The starting design was a 67-residue minibinder that set two helices against the DNA polymerase beta domain protein region from Rhodothermus marinus.

Target sequence: MGTDELTPEQLRAHLQQIGPRFPALQAVYLFGSVAEGRARPDSDVDLALVGPAEALRARYLALLQALVEAGLERADPVLLEEADMVLTLEALRPNCLLYARPDFDVGSYFSRTIRRCWDELKYLKPFRRTLQQYFLKPGSDGTP

Starting binder sequence: PSKEEIYDALMEKEEELTAFQQRILDRLFEQNKGGEELKRIRKIGRSFAKFLQKIKDALDAWLEASQ

Predicted complex (target, then binder):
């Protein structure tokens, strides 16, 4: 099955089954070409992992094995705790949640993280307006 | 030894390889100093996982073909 045939709904089903096996995994977002409906058969499946990076790294191969076993061999899980602002905004902009640990306040996480990235935009003064247009268009900031 | 016993022994070896590959990833993550290196480490991890799955699929197919 090519990546262009995967839907967020199918991925959500897979992540709901996989996520509980990884206690450090607080949430997973889908981003990139699959989330935007423009995936090609050989596209990666970009996954953003929320949780303590050290704990997630310790189980990284196990997570990849679970994803490959489910048929997602092109999955590319990124640890958001280690990501810079540009990657974090790219990952959260589609607002495509695949999994959340039951005790994790994902709404609070999303809001705090978007605010942090917004505050960091001042370090990119020459490009701030361009980034705002690209990442913060109506519907791209995580608001329905 | 039965075919199933051979399969179990080979799956045990696959588990040892998995543990070894995780130790490699642990060291790569510990040595990581920046974002571009993280991308390379993720590619290595994905290659490890694909290889392990190919081994498992081959062993499963071998077991099923001789039922």
């Amino acid at each position: 099955m090519g990546t262009d045939e995967l839907t967020p709904e199918q991925l959500r089903a897979h992540l709901q089954q996989i996520g509980p096996r990884f206690p450090a995994l607080q949430a997973v977002y889908l981003f990139g070409s699959v989330a935007e409906g423009r995936a090609r058969p050989d596209s990666d499946v970009d996954l953003a992992l929320v949780g303590p990076a050290e704990a997630l790294r310790a189980r990284y191969l196990a997570l990849l094995q679970a994803l490959v076993e489910a048929g997602l061999e092109r999955a590319d899980p990124v640890l958001l705790e280690e990501a810079d602002m540009v990657l974090t905004l790219e990952a959260l902009r589609p607002n495509c949640l695949l999994y959340a640990r039951p005790d994790f306040d994902v709404g609070s996480y999303f809001s705090r993280t978007i605010r942090r990235c917004w505050d960091e935009l001042k370090y990119l003064k020459p490009f701030r307006r361009t980034l705002q247009q690209y990442f913060l268009k109506p519907g791209s900031d995580g608001t329905p | 030894p039965s075919k199933e016993e051979i399969y179990d022994a080979l799956m045990e070896k696959e588990e040892e390889l998995t543990a070894f590959q995780q130790r490699i990833l642990d060291r790569l993550f510990e040595q990581n100093k920046g974002g571009e290196e993280l991308k390379r480490i993720r590619k290595i991890g994905r290659s490890f996982a694909k290889f392990l799955q190919k081994i498992k699929d081959a062993l499963d197919a071998w077991l099923e073909a001789s039922q």

All structures were predicted, and each effect came from comparing computed interfaces, not from measurement.

On the binder's first helix, Gln22, Leu25 and Phe29 covered the target's helical Arg57, Tyr60 and Leu61. On its second, Leu38 met target Glu82, while Arg42 and Arg46 formed salt bridges with target Asp76 and Asp44. Farther along, binder Ala49, Lys50, Leu52, Gln53 and Lys56 followed the target from Leu61 to Glu73.

## Mutant 1: p.Phe29Trp

For binding the target, p.Phe29Trp presumably made the binder far superior to the starting template, and it was carried forward. Both rings lay against target Arg57 and Tyr60, so the larger indole may have covered that patch more fully. The gain came although binder Leu25 lost contact with target Leu61, and binder Arg42 with target Tyr60.

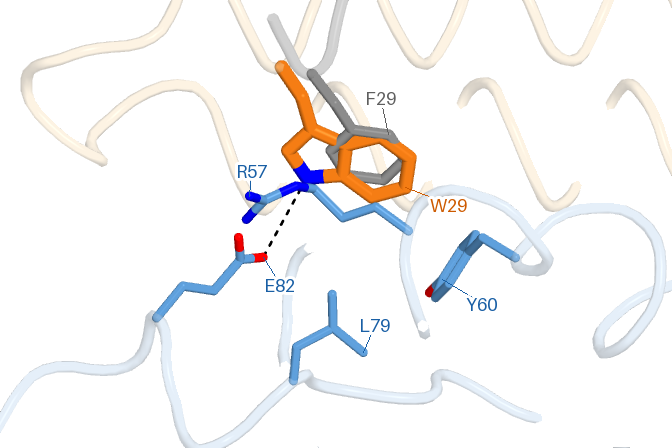
Binder p.Phe29Trp, with the old side chain gray, the new one orange, and target Arg57, Tyr60, Leu79 and Glu82 blue. Dashes in these pictures mark polar contacts in a single prediction; the discussion ignores those that don't recur across predictions.

## Mutant 2: p.Lys50Leu

The binder with p.Lys50Leu was expected to bind more avidly than the template, and replaced it. On the second helix, lysine had rested against target Glu73. Leucine kept that contact and added target Val68, a nonpolar neighbour that probably suited a branched hydrocarbon better than a charged chain.

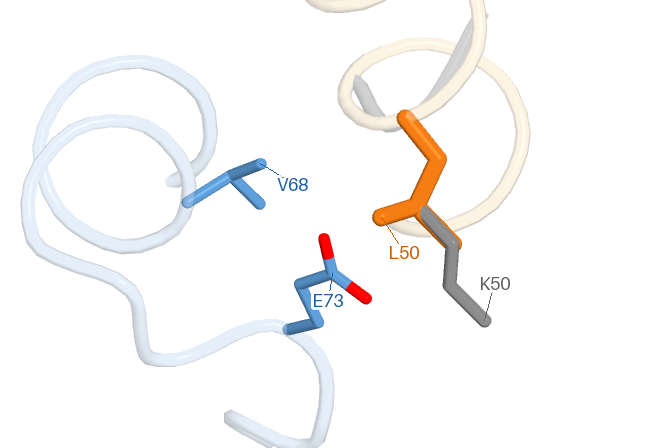
Binder p.Lys50Leu with target Val68 and Glu73.

## Mutant 3: p.Arg46Tyr

With p.Arg46Tyr included, the binder was predicted to fall far short of the template, which stayed unchanged. Arginine had paired with target Asp44 and both leaned on target Arg74 and hydrogen-bonded to its backbone. The mutant could not be placed reliably, perhaps because a neutral ring could not reproduce this hold on the target's loops.

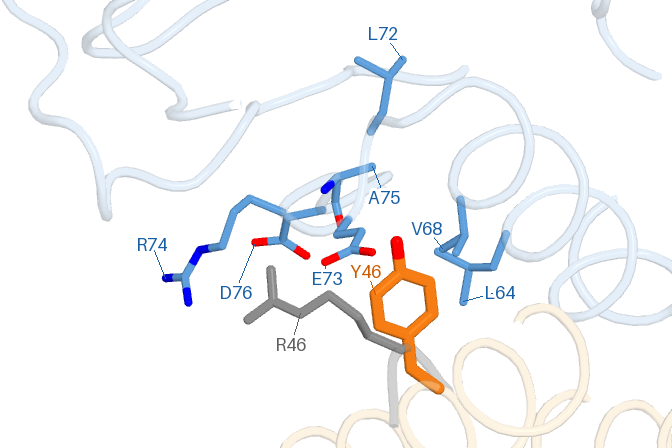
Binder p.Arg46Tyr laid onto the template's pose, near target Glu73, Arg74 and Asp76.

## Mutant 4: p.Arg42Lys

The calculations indicated that p.Arg42Lys strongly disfavored complex formation, and the template was retained. Arginine had reached from the second helix to a target strand, pairing with Asp76 and lying against Val78. Lysine kept the charge but left the binding mode uncertain, suggesting that arginine's reach or its flat, hydrogen-bonding guanidinium group mattered too.

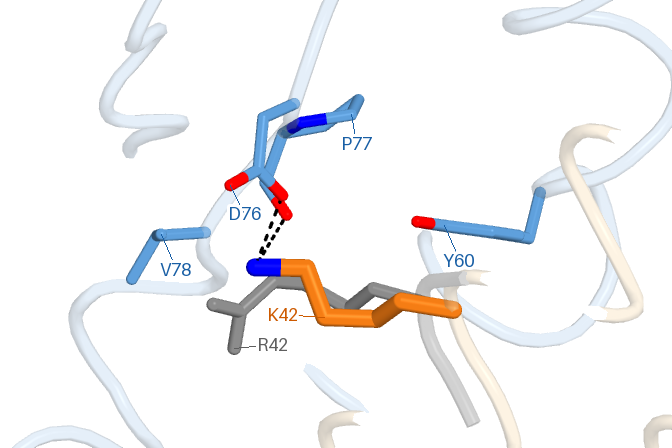
Binder p.Arg42Lys with target Tyr60, Asp76, Pro77 and Val78.

## Mutant 5: p.Arg42Phe

The p.Arg42Phe mutant gave a large predicted affinity loss against the template and was set aside. No dependable arrangement of the complex emerged. Phenylalanine offered nonpolar surface for target Val78 but no charge for Asp76. Taken with the lysine result, this implied that neither bulk nor charge alone could replace arginine.

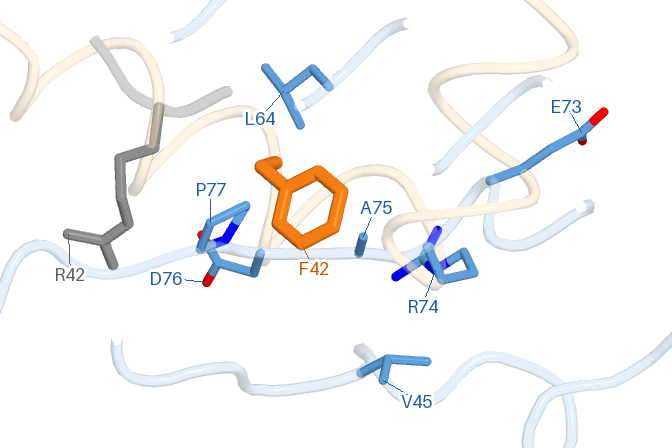
Binder p.Arg42Phe laid onto the template's pose, near target Arg74, Ala75 and Asp76.

## Mutant 6: p.Ala49Phe

In modelled binding, p.Ala49Phe made the design far inferior to the template, so alanine stayed. Its methyl group had fitted against Leu64 and Gln65 on the target helix. The mutant's placement was unresolved, plausibly because a benzyl group needed more room than the facing helices allowed.

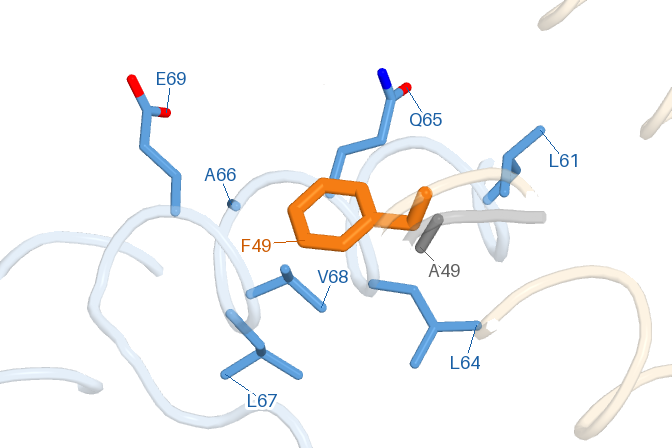
Binder p.Ala49Phe laid onto the template's pose, near target Leu64, Gln65 and Val68.

## Mutant 7: p.Trp29Ser

The binder with p.Trp29Ser was expected to bind far less avidly than the template and was dropped. Tryptophan had covered target Arg57 and Tyr60, whereas serine yielded no trustworthy complex. The order of tryptophan, then phenylalanine, then serine suggested that this patch rewarded a broad aromatic face.

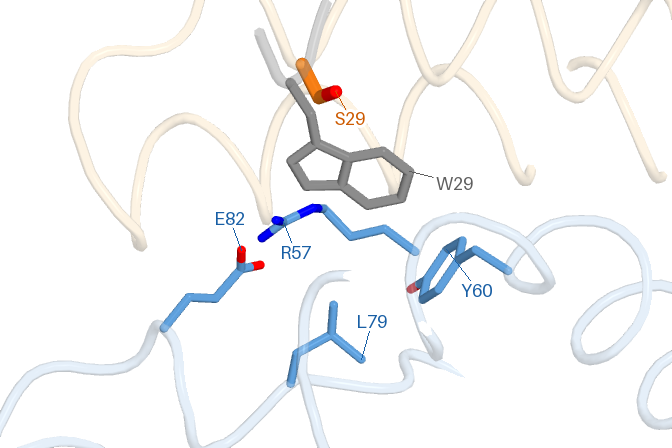
Binder p.Trp29Ser laid onto the template's pose, near target Arg57, Tyr60, Leu79 and Glu82.

## Mutant 8: p.Phe48Asn

Carrying p.Phe48Asn, the binder was predicted to underperform the template by a wide margin, and the edit was not kept. On the second helix, phenylalanine had pressed against target Leu61, which asparagine only grazed. A short polar amide was probably poor cover for that hydrophobic side chain.

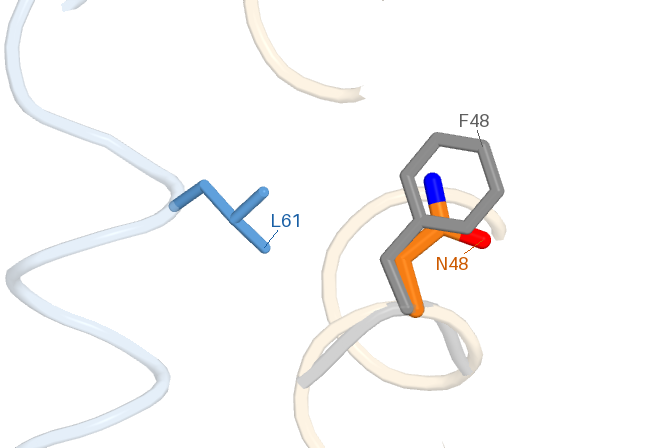
Binder p.Phe48Asn with target Leu61.

## Mutant 9: p.Glu14Arg

By calculation, p.Glu14Arg favored complex formation, and this mutant became the template. Both side chains on the first helix merely brushed target Gln65, so direct contacts did not explain the gain. Removing a negative charge in the vicinity of target Glu69 was one possible reason.

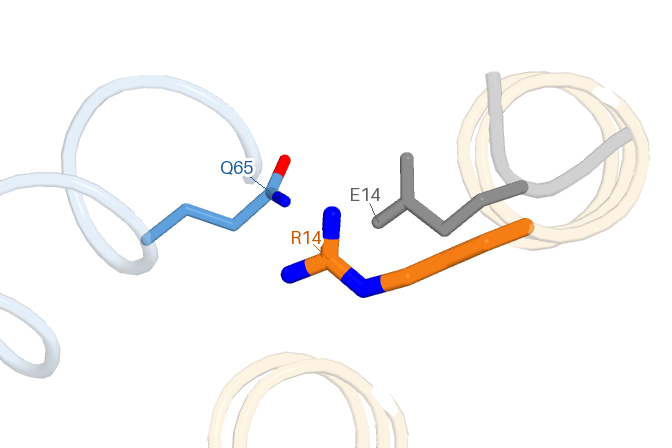
Binder p.Glu14Arg with target Gln65.

## Mutant 10: p.Lys33Pro

For p.Lys33Pro, predicted affinity fell far below the template's, and lysine was retained. It sat in the loop between the binder's helices without any lasting target contact, yet the mutant could not be positioned with confidence. Proline restricts the backbone and lacks an amide hydrogen, so it may have disturbed the turn that aligned the helices.

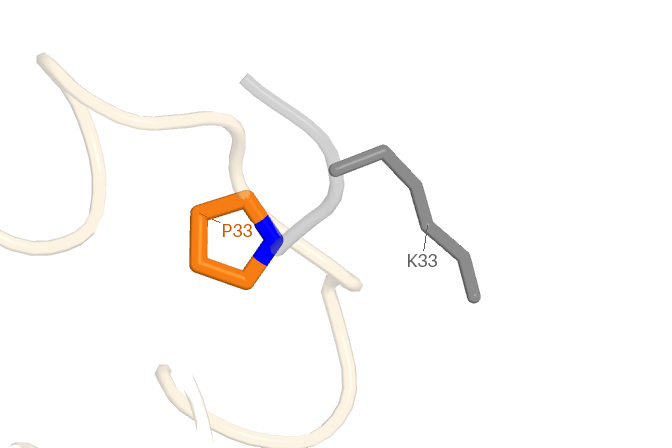
Binder p.Lys33Pro laid onto the template's pose, with no target residue close enough to draw.

## Mutant 11: p.Thr18Ala

As a partner for the target, the p.Thr18Ala mutant was presumably superior to the template, and it took that role. Threonine on the first helix had sat against target Leu61, while alanine only skimmed Leu61 and Gln65. Lighter contact did not readily account for the improvement. Alanine's stronger preference for helices, or relief of crowding, might have contributed.

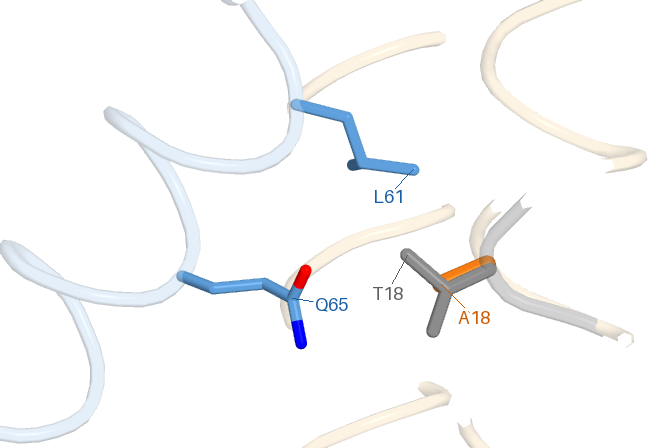
Binder p.Thr18Ala with target Leu61 and Gln65.

## Mutant 12: p.Gln22Phe

The binder with p.Gln22Phe was expected to bind less avidly than the template and went no further. Glutamine had hydrogen-bonded to the backbone of target Arg57 and Leu61. Phenylalanine, unable to make those bonds, settled on target Ala58. Binder Gln21, Phe48 and Leu52 also lost their packing against Leu61, suggesting that the amide had helped seat the surrounding interface.

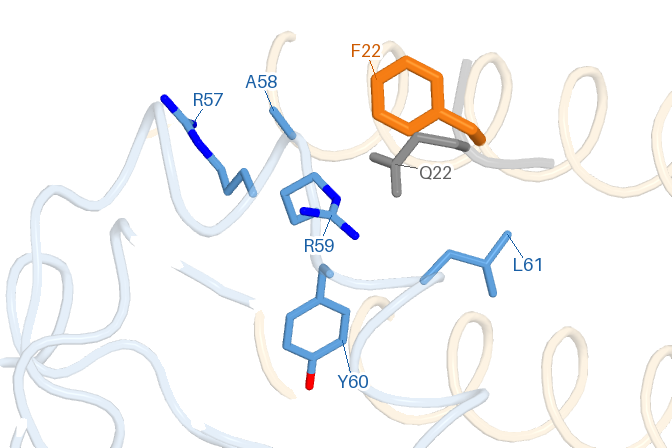
Binder p.Gln22Phe with target Arg57, Ala58 and Leu61.

## Mutant 13: p.Arg46Glu

With p.Arg46Glu present, the binder was predicted to trail far behind the template, so arginine stayed. No reliable complex replaced the one in which arginine held target Asp44 and the Arg74 backbone. Glutamate would probably repel Asp44, though the large loss with neutral tyrosine suggested that removing arginine's interactions was damaging enough.

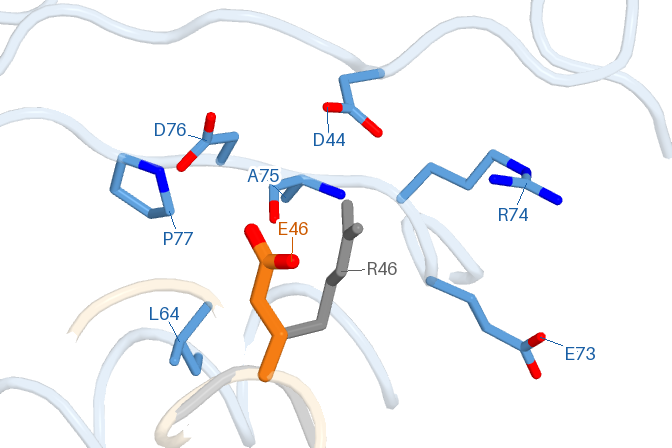
Binder p.Arg46Glu laid onto the template's pose, near target Asp44, Arg74 and Asp76.

## Mutant 14: p.Asp26Tyr

The calculations indicated that p.Asp26Tyr disfavored complex formation relative to the template, which was kept. Aspartate on the first helix had hardly reached target Arg57 and Ala58, and tyrosine packed against both. Binder Gln22 also gained packing with target Leu61, and binder Trp29 with target Leu79 and Glu82. These additions left the loss unexplained, although aspartate may have supplied a useful attraction to Arg57.

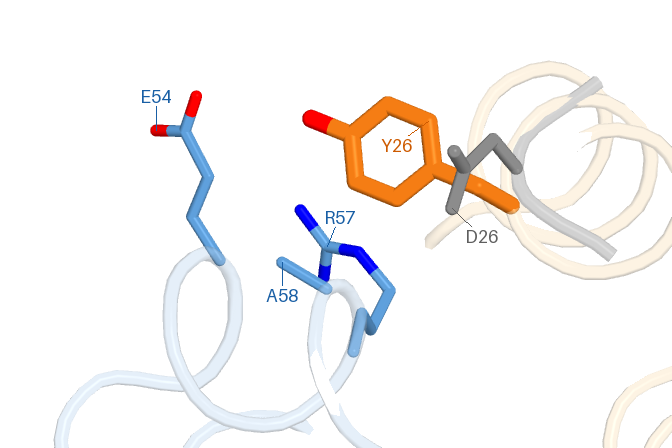
Binder p.Asp26Tyr with target Glu54, Arg57 and Ala58.

## Mutant 15: p.Arg14Val

The p.Arg14Val mutant came out near parity with the template in predicted affinity and was not adopted. Arginine had lightly touched target Gln65 and Glu69. Valine made no consistent contact, and binder Gln53 parted from Glu69. This fitted the idea that the earlier gain owed more to removing glutamate than to adding arginine.

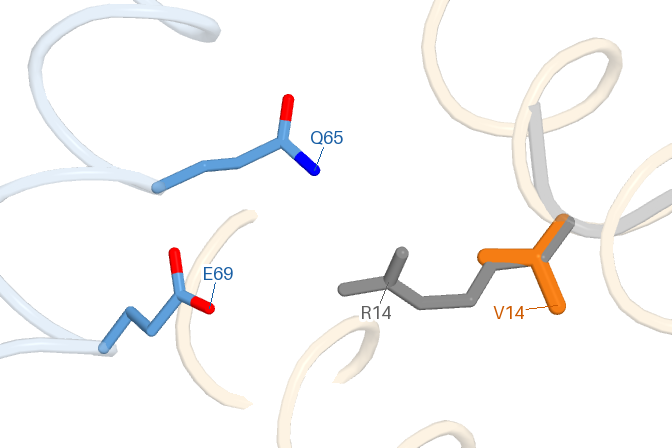
Binder p.Arg14Val with target Gln65 and Glu69.

## Mutant 16: p.Gly45Val

In computed binding, p.Gly45Val left the design far inferior to the template, and it was discarded. Glycine on the second helix had scarcely met target Leu61 and Leu64, while valine pressed on both and on Tyr60. However, binder Trp29 lost a hydrogen bond to target Glu82, binder Arg46 lost its bond to the target Arg74 backbone, and binder Phe48 left Leu61. The branched side chain seemingly acted as a wedge.

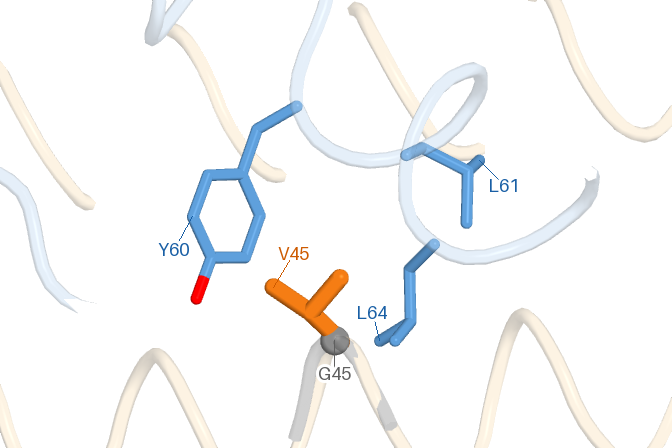
Binder p.Gly45Val with target Tyr60, Leu61 and Leu64.

## Mutant 17: p.Gln21Phe

With p.Gln21Phe included, the binder was predicted to track the template closely, and glutamine remained. Either side chain reached from the first helix to target Leu61. At target Glu69, binder Lys56 gained a salt bridge as binder Gln53 lost contact, changes that may have offset each other.

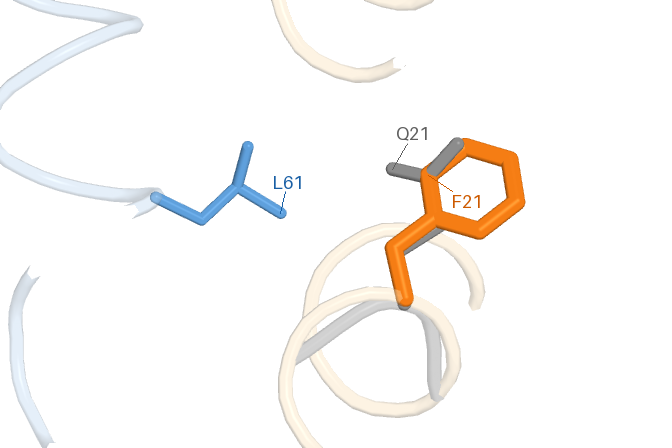
Binder p.Gln21Phe with target Leu61.

## Mutant 18: p.Gly45Ala

By calculation, p.Gly45Ala was roughly neutral toward complex formation, and the template stood. Glycine's faint contacts with target Leu61 and Leu64 gave way to a methyl group against Tyr60, while binder Trp29 lost its hydrogen bond to target Glu82. The site apparently had room for alanine but not for valine.

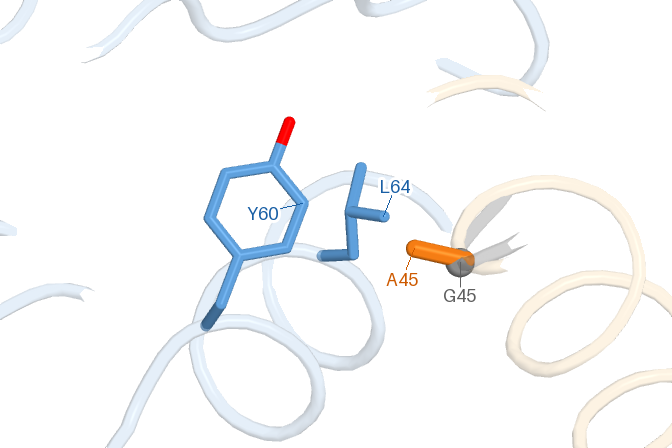
Binder p.Gly45Ala with target Tyr60 and Leu64.

## The final template

The best design carried p.Glu14Arg, p.Thr18Ala, p.Phe29Trp and p.Lys50Leu. It was predicted to bind far better than the start, with a confidently modelled interface.

Final binder sequence: PSKEEIYDALMEKREELAAFQQRILDRLWEQNKGGEELKRIRKIGRSFALFLQKIKDALDAWLEASQ

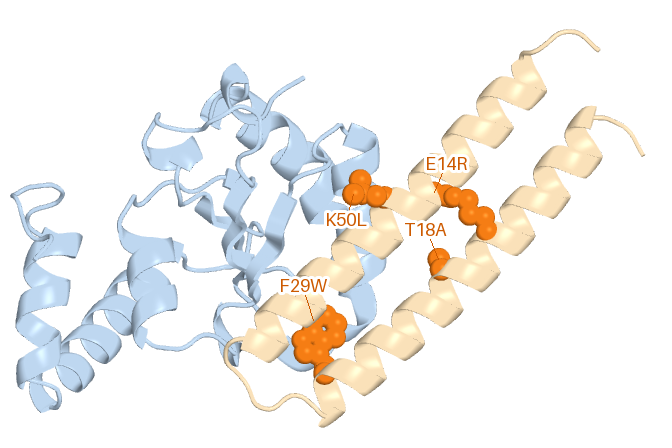
The whole final complex, with the target pale blue, the binder pale orange, and side chains that differ from the start as orange spheres.

## What the target wanted

The predictions favored arginine at binder positions 42 and 46, paired with target Asp76 and Asp44. Every replacement tried there cost heavily, even lysine at 42. They also favored a large aromatic at 29 against target Arg57 and Tyr60, and glutamine at 22 for hydrogen bonds to the target backbone. Hydrophobic side chains suited binder positions 48 and 50, with phenylalanine over target Leu61 and leucine beside target Val68.

Where the binder ran close to the target helix, the predictions preferred small residues: alanine at 18 and 49, and glycine or alanine at 45. There was more freedom at binder position 21, which accepted glutamine or phenylalanine, and at 14, where arginine and valine fared about equally.

The binder residues to avoid, by these predictions, were bulky ones at 45 or 49, small polar ones at 29 or 48, glutamate at 14, phenylalanine at 22, tyrosine at 26 and proline at loop position 33. Extra contact alone was a poor guide, and the favored design added nonpolar coverage while preserving the arginine salt bridges and the hydrogen bonds to the target backbone.